Changing a minibinder against a putative pterin-4-alpha-carbinolamine dehydratase

The target was a bacterial putative pterin-4-alpha-carbinolamine dehydratase.

Target sequence: MIKLSESEIKEKLNDIDGWEYHDNALHTTFEFNDFKDAFSVMTRIAFEAEAQQHHPDWSNVYNKLHISLSTHDAGGITENDFNLAKTIDTIIEGE

Starting binder: DPIINASQEEFKKIFLELIRQLTLAEQAEYEAKQREILATYDDEKEMRREGLRALVEIIRANR

Nothing here was measured experimentally: all structures and binding effects are computational predictions.

1. Ile14Val shortened a residue in the binder's first helix that had no consistent contact with the target. The prediction was that this was probably a neutral change. Valine made no lasting contact either, which likely explains the indifference, although binder Leu16 lost touch with target Ala46. The starting design remained the incumbent.

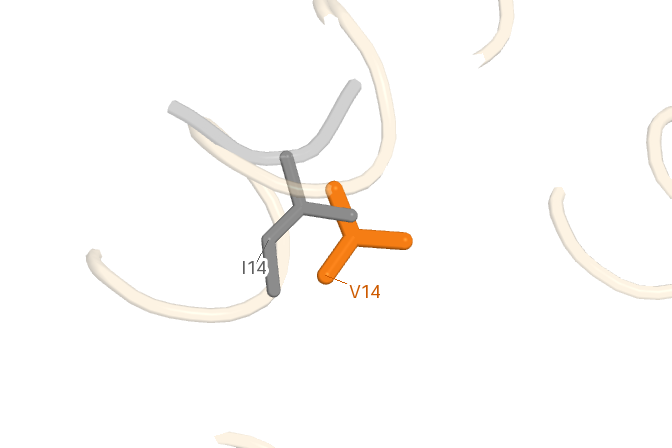
Ile14Val, with the old side chain gray and the new one orange; target residues, blue in close-ups, are too distant to appear here. In every panel, a dashed line is a polar contact in that particular model; the description keeps to bonds found in a majority of the models.

2. Leu38Val changed a second-helix residue that rested against target Lys36 and hydrogen-bonded to it through the binder backbone. Introduced into the incumbent, it produced a loss in predicted binding and was dropped. The variant could not be placed reliably, so its contacts were unknown. Valine is shorter than leucine and less comfortable in a helix, and either property may have mattered.

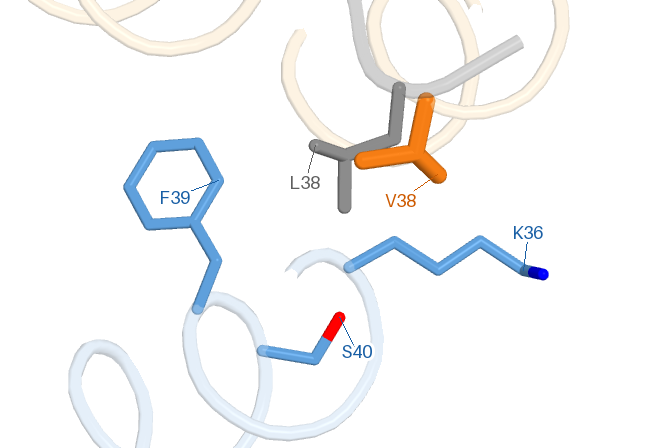
Leu38Val beside target Lys36, Phe39 and Ser40.

3. Gln34His replaced a second-helix glutamine that lay against target Thr43 and hydrogen-bonded to it. The model suggested that the change hindered recognition, so glutamine stayed. Histidine touched target Phe39 and Thr43 but made no hydrogen bond. Its rigid ring probably could not meet the threonine as an amide could, and extra contacts elsewhere did not compensate.

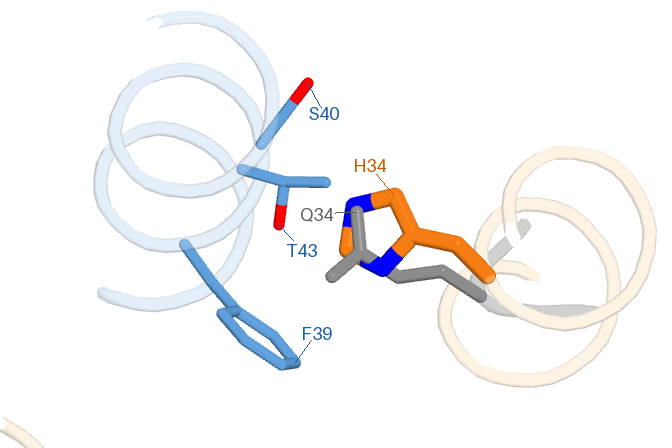
Gln34His with target Phe39, Ser40 and Thr43.

4. Met47Tyr altered a third-helix residue nestled against target Phe35 and Lys36. In the calculations it appeared to compromise binding severely, and it was discarded. No dependable arrangement of the complex emerged. A broad, rigid ring with a hydroxyl may have been a poor fit for a spot occupied by a nonpolar chain.

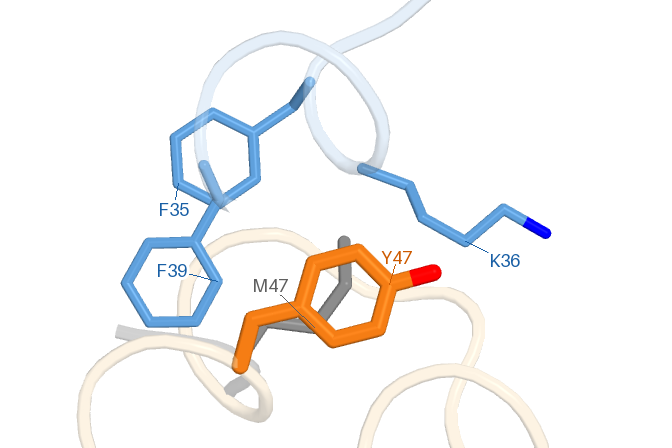
Met47Tyr near target Phe35, Lys36 and Phe39.

5. Met47Leu put leucine in the same position against target Phe35 and Lys36. It was predicted to bind about as well as the incumbent, so methionine was retained. Leucine preserved both contacts, while a few appeared elsewhere, including binder Phe15 with target Met42. A nonpolar side chain of similar size was apparently enough here.

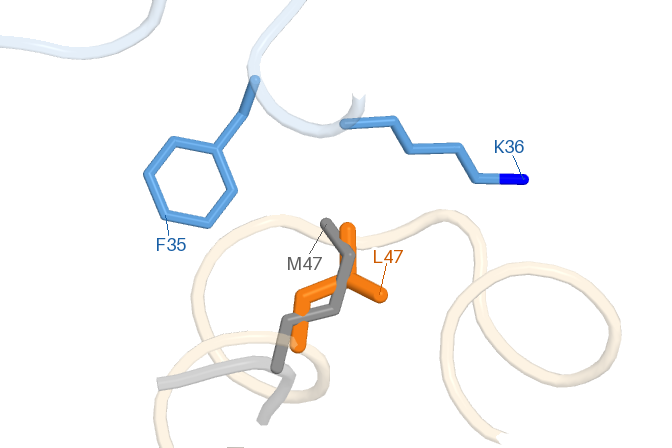
Met47Leu with target Phe35 and Lys36.

6. Ile19Met changed a first-helix residue that sat on Ala46 and Phe47 of a target helix. In the incumbent, it produced a large loss in modelled binding and was not kept. The binder's placement was too uncertain to read contacts from. This hydrophobic patch may depend on isoleucine's compact, branched shape, which a long, flexible methionine would not reproduce.

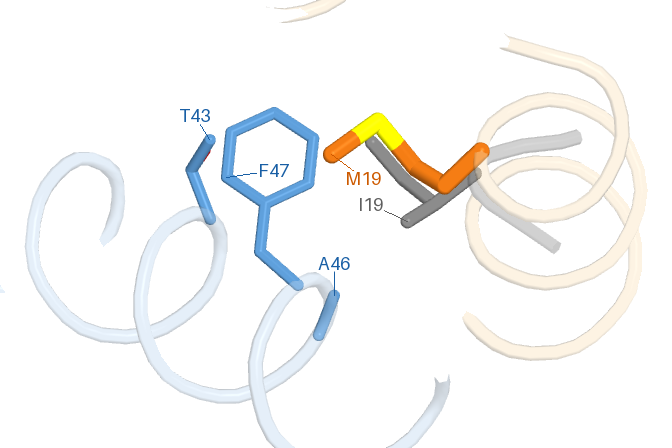
Ile19Met alongside target Thr43, Ala46 and Phe47.

7. Met47Arg returned to the binder methionine lying against target Phe35 and Lys36. The model suggested that it greatly hindered recognition, and the incumbent stood. There was no trustworthy bound structure to inspect. Plausibly, arginine was too long and polar for this spot, and its positive charge was unwelcome beside the target lysine.

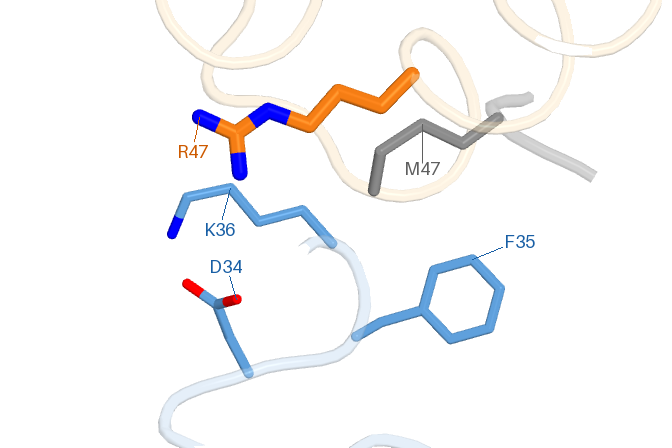
Met47Arg near target Asp34, Phe35 and Lys36.

8. Ile3Val trimmed a loop residue near the binder's N-terminus that had no persistent target contact. It appeared to boost predicted binding, and this variant became the incumbent. Valine did not engage the target either. Elsewhere, binder Leu22 gained contact with target Phe47, and binder Leu16 lost target Ala46. The contacts did not clearly explain the gain.

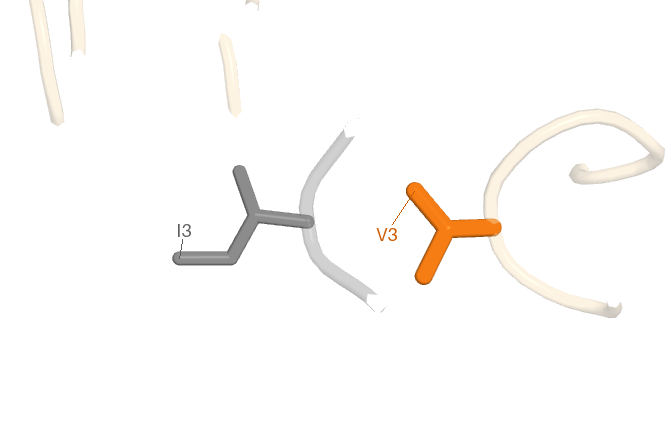
Ile3Val, with the old binder overlaid on the new pose and no target residue near enough to draw.

9. Glu31Val replaced a second-helix glutamate that, in the new incumbent, formed a salt bridge with target Arg44 and touched target Phe47. The prediction pointed to a worse binder, so it was set aside. Valine kept the phenylalanine contact but could not pair with the arginine, the likeliest cost. Binder Leu22 also left target Phe47, although binder Leu16 regained target Ala46.

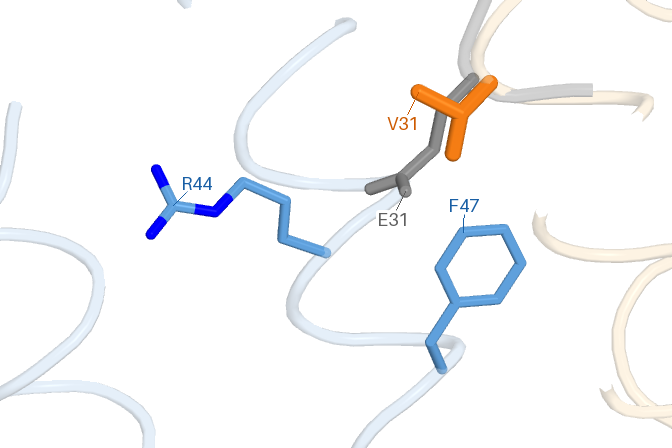
Glu31Val with target Arg44 and Phe47.

10. Leu16Met changed a first-helix residue that at this point touched only Trp58, on a target strand. Introduced into the incumbent, it produced a gain in computed binding and was carried forward with Ile3Val. Methionine reached both target Trp58 and Ala46. Its longer, unbranched chain probably spanned the space between strand and helix more easily.

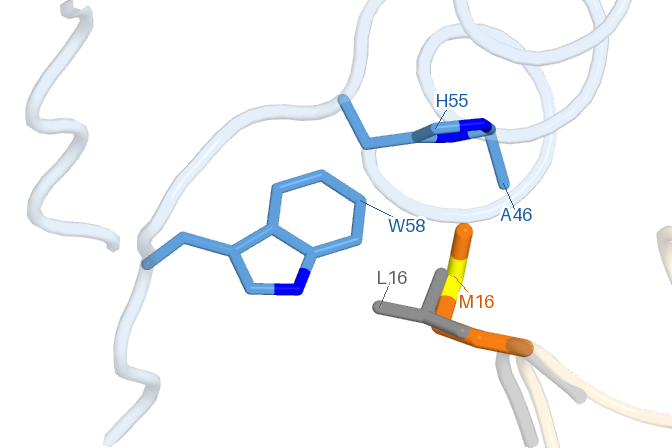
Leu16Met among target Ala46, His55 and Trp58.

11. Lys12Ala cut back a first-helix lysine that leaned on target Trp58 and hydrogen-bonded to its backbone. The model suggested that this greatly enhanced recognition, making Ile3Val + Leu16Met + Lys12Ala the incumbent. Alanine sat against target Trp58 and Ser59, with its own backbone hydrogen-bonded to the tryptophan. Binder Phe11 gained target Phe35 and Met42, and binder Gln8 gained target Val61, while binder Leu22 and Leu38 gave up their packing against target Phe47 and Lys36, respectively. The small side chain probably let this end of the helix settle closer.

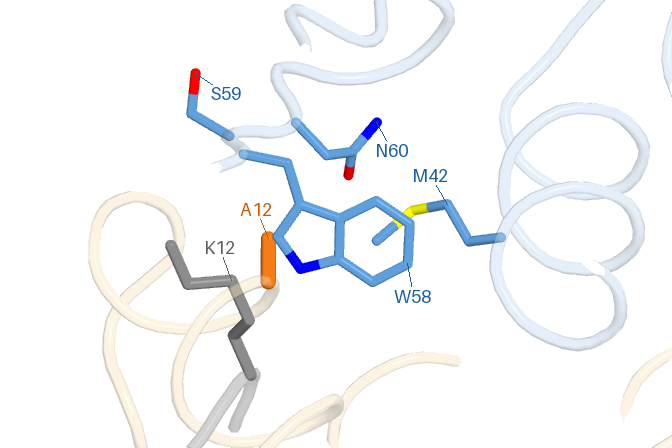
Lys12Ala with target Met42, Trp58, Ser59 and Asn60.

12. Tyr41Glu altered a binder loop residue whose backbone hydrogen-bonded to target Lys36. It appeared neutral in the calculations and was not adopted. Glutamate only grazed the lysine, with no salt bridge despite their opposite charges. This position probably contributed little through its side chain.

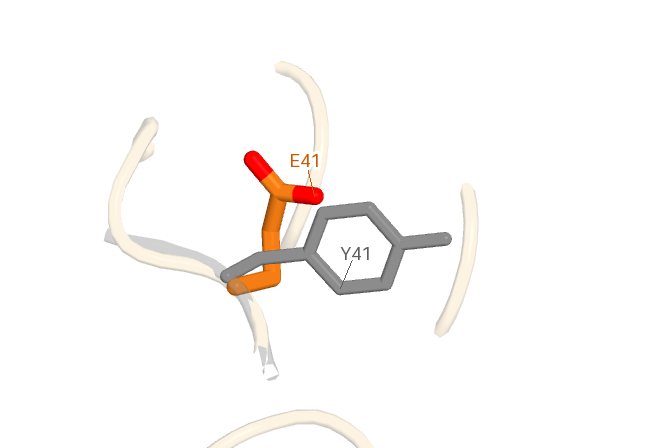
Tyr41Glu, with no target residue within drawing distance.

13. Gln8Glu put a charge on a first-helix residue touching target Val61. By prediction it was probably a neutral change, and glutamine stayed. Glutamate kept that contact and added a hydrogen bond to the backbone of target Tyr62. The cost of drawing a charged group partly out of water may have cancelled the benefit.

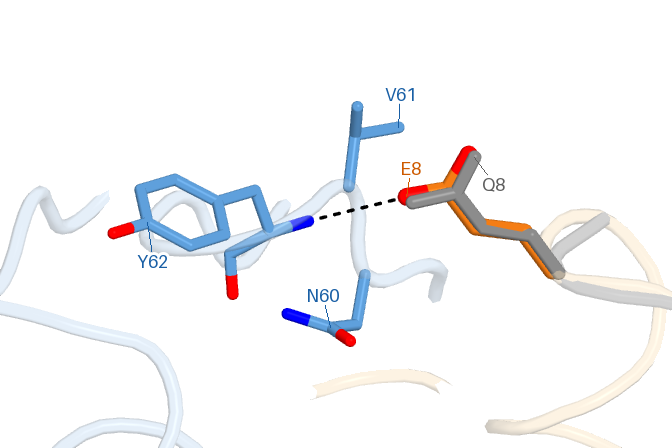
Gln8Glu beside target Asn60, Val61 and Tyr62.

14. Phe15Tyr added a hydroxyl to a first-helix ring seated against target Phe39, Met42 and Thr43. Placed in the incumbent, it produced no net change in predicted binding and was left out. Tyrosine held those contacts and hydrogen-bonded to the threonine. Other contacts came and went, with binder Phe11 losing target Phe35, for example. The ring probably did the main work in both versions.

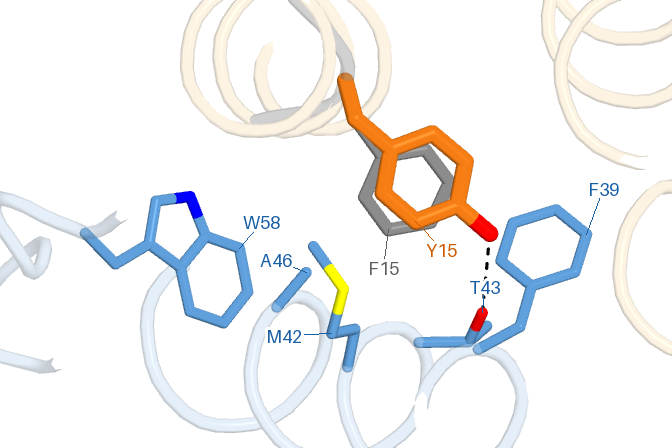
Phe15Tyr among target Phe39, Met42, Thr43, Ala46 and Trp58.

15. Ala12His enlarged the binder alanine that lay against target Trp58 and Ser59 and made a backbone hydrogen bond to the tryptophan. The model suggested that it sharply hindered recognition, so alanine stayed. Histidine touched both residues and hydrogen-bonded to the tryptophan, and binder Arg20 gained a salt bridge with target Glu50. However, the contacts that binder Gln8 and Phe11 had gained with Lys12Ala disappeared. Like lysine, histidine probably propped the helix away from the target.

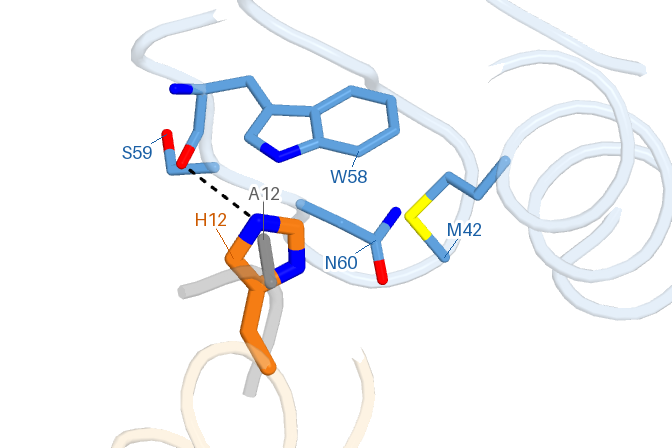
Ala12His with target Met42, Trp58, Ser59 and Asn60.

16. Gln34Asn shortened the second-helix amide, which now touched target Phe39 and Thr43 and hydrogen-bonded to the latter. Its computed effect appeared neutral, and the incumbent remained. Asparagine lost the packing but kept the hydrogen bond, while binder Leu38 picked up target Ser40. Histidine had kept packing, lost the bond and fared worse, so the bond was probably what mattered.

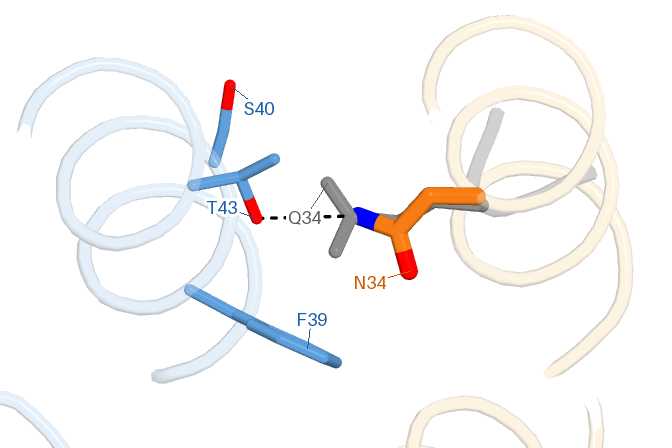
Gln34Asn near target Phe39, Ser40 and Thr43.

The best design overall was Ile3Val + Lys12Ala + Leu16Met. It was predicted to bind far better than the start, and its interface was modelled with confidence.

Final binder: DPVINASQEEFAKIFMELIRQLTLAEQAEYEAKQREILATYDDEKEMRREGLRALVEIIRANR

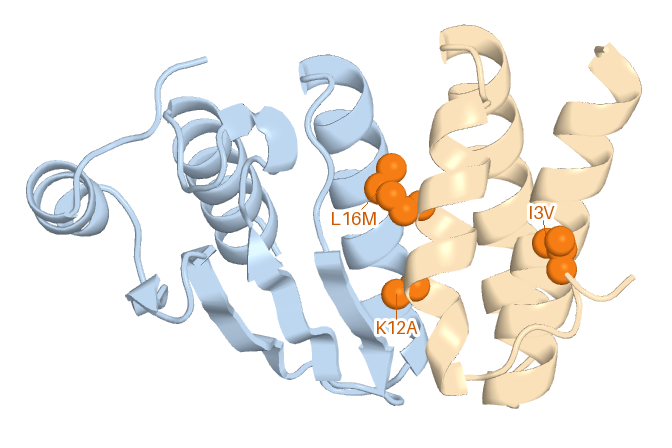
The whole final complex, with the target pale blue, the binder pale orange and side chains that differ from the start as orange spheres.

For this target, the predictions favored a binder whose first helix lay close against a largely hydrophobic surface. Binder Phe11 and Phe15 covered the area around target Phe39 and Met42, with tyrosine tolerated at 15. The largest gain came from a small alanine at binder position 12, facing target Trp58. Methionine was preferred at 16, where it finally touched target Ala46, Ala49, His55, Pro56 and Trp58, while branched isoleucine was preferred at 19, against target Ala46 and Phe47.

Elsewhere on the binder, the predictions favored glutamate at 31 near target Arg44, although that salt bridge was absent from the final model. They also favored an amide at 34 to hydrogen-bond with target Thr43, leucine at 38, and methionine or leucine at 47 against target Phe35 and Lys36. Valine at 3 helped for unclear reasons.

The binder choices to avoid, on these predictions, were bulk at 12, methionine at 19, valine at 31 or 38, histidine at 34, and tyrosine or arginine at 47. Extra hydrogen bonds from positions 8 and 15 brought no predicted gain, so a close nonpolar fit looked like the first priority.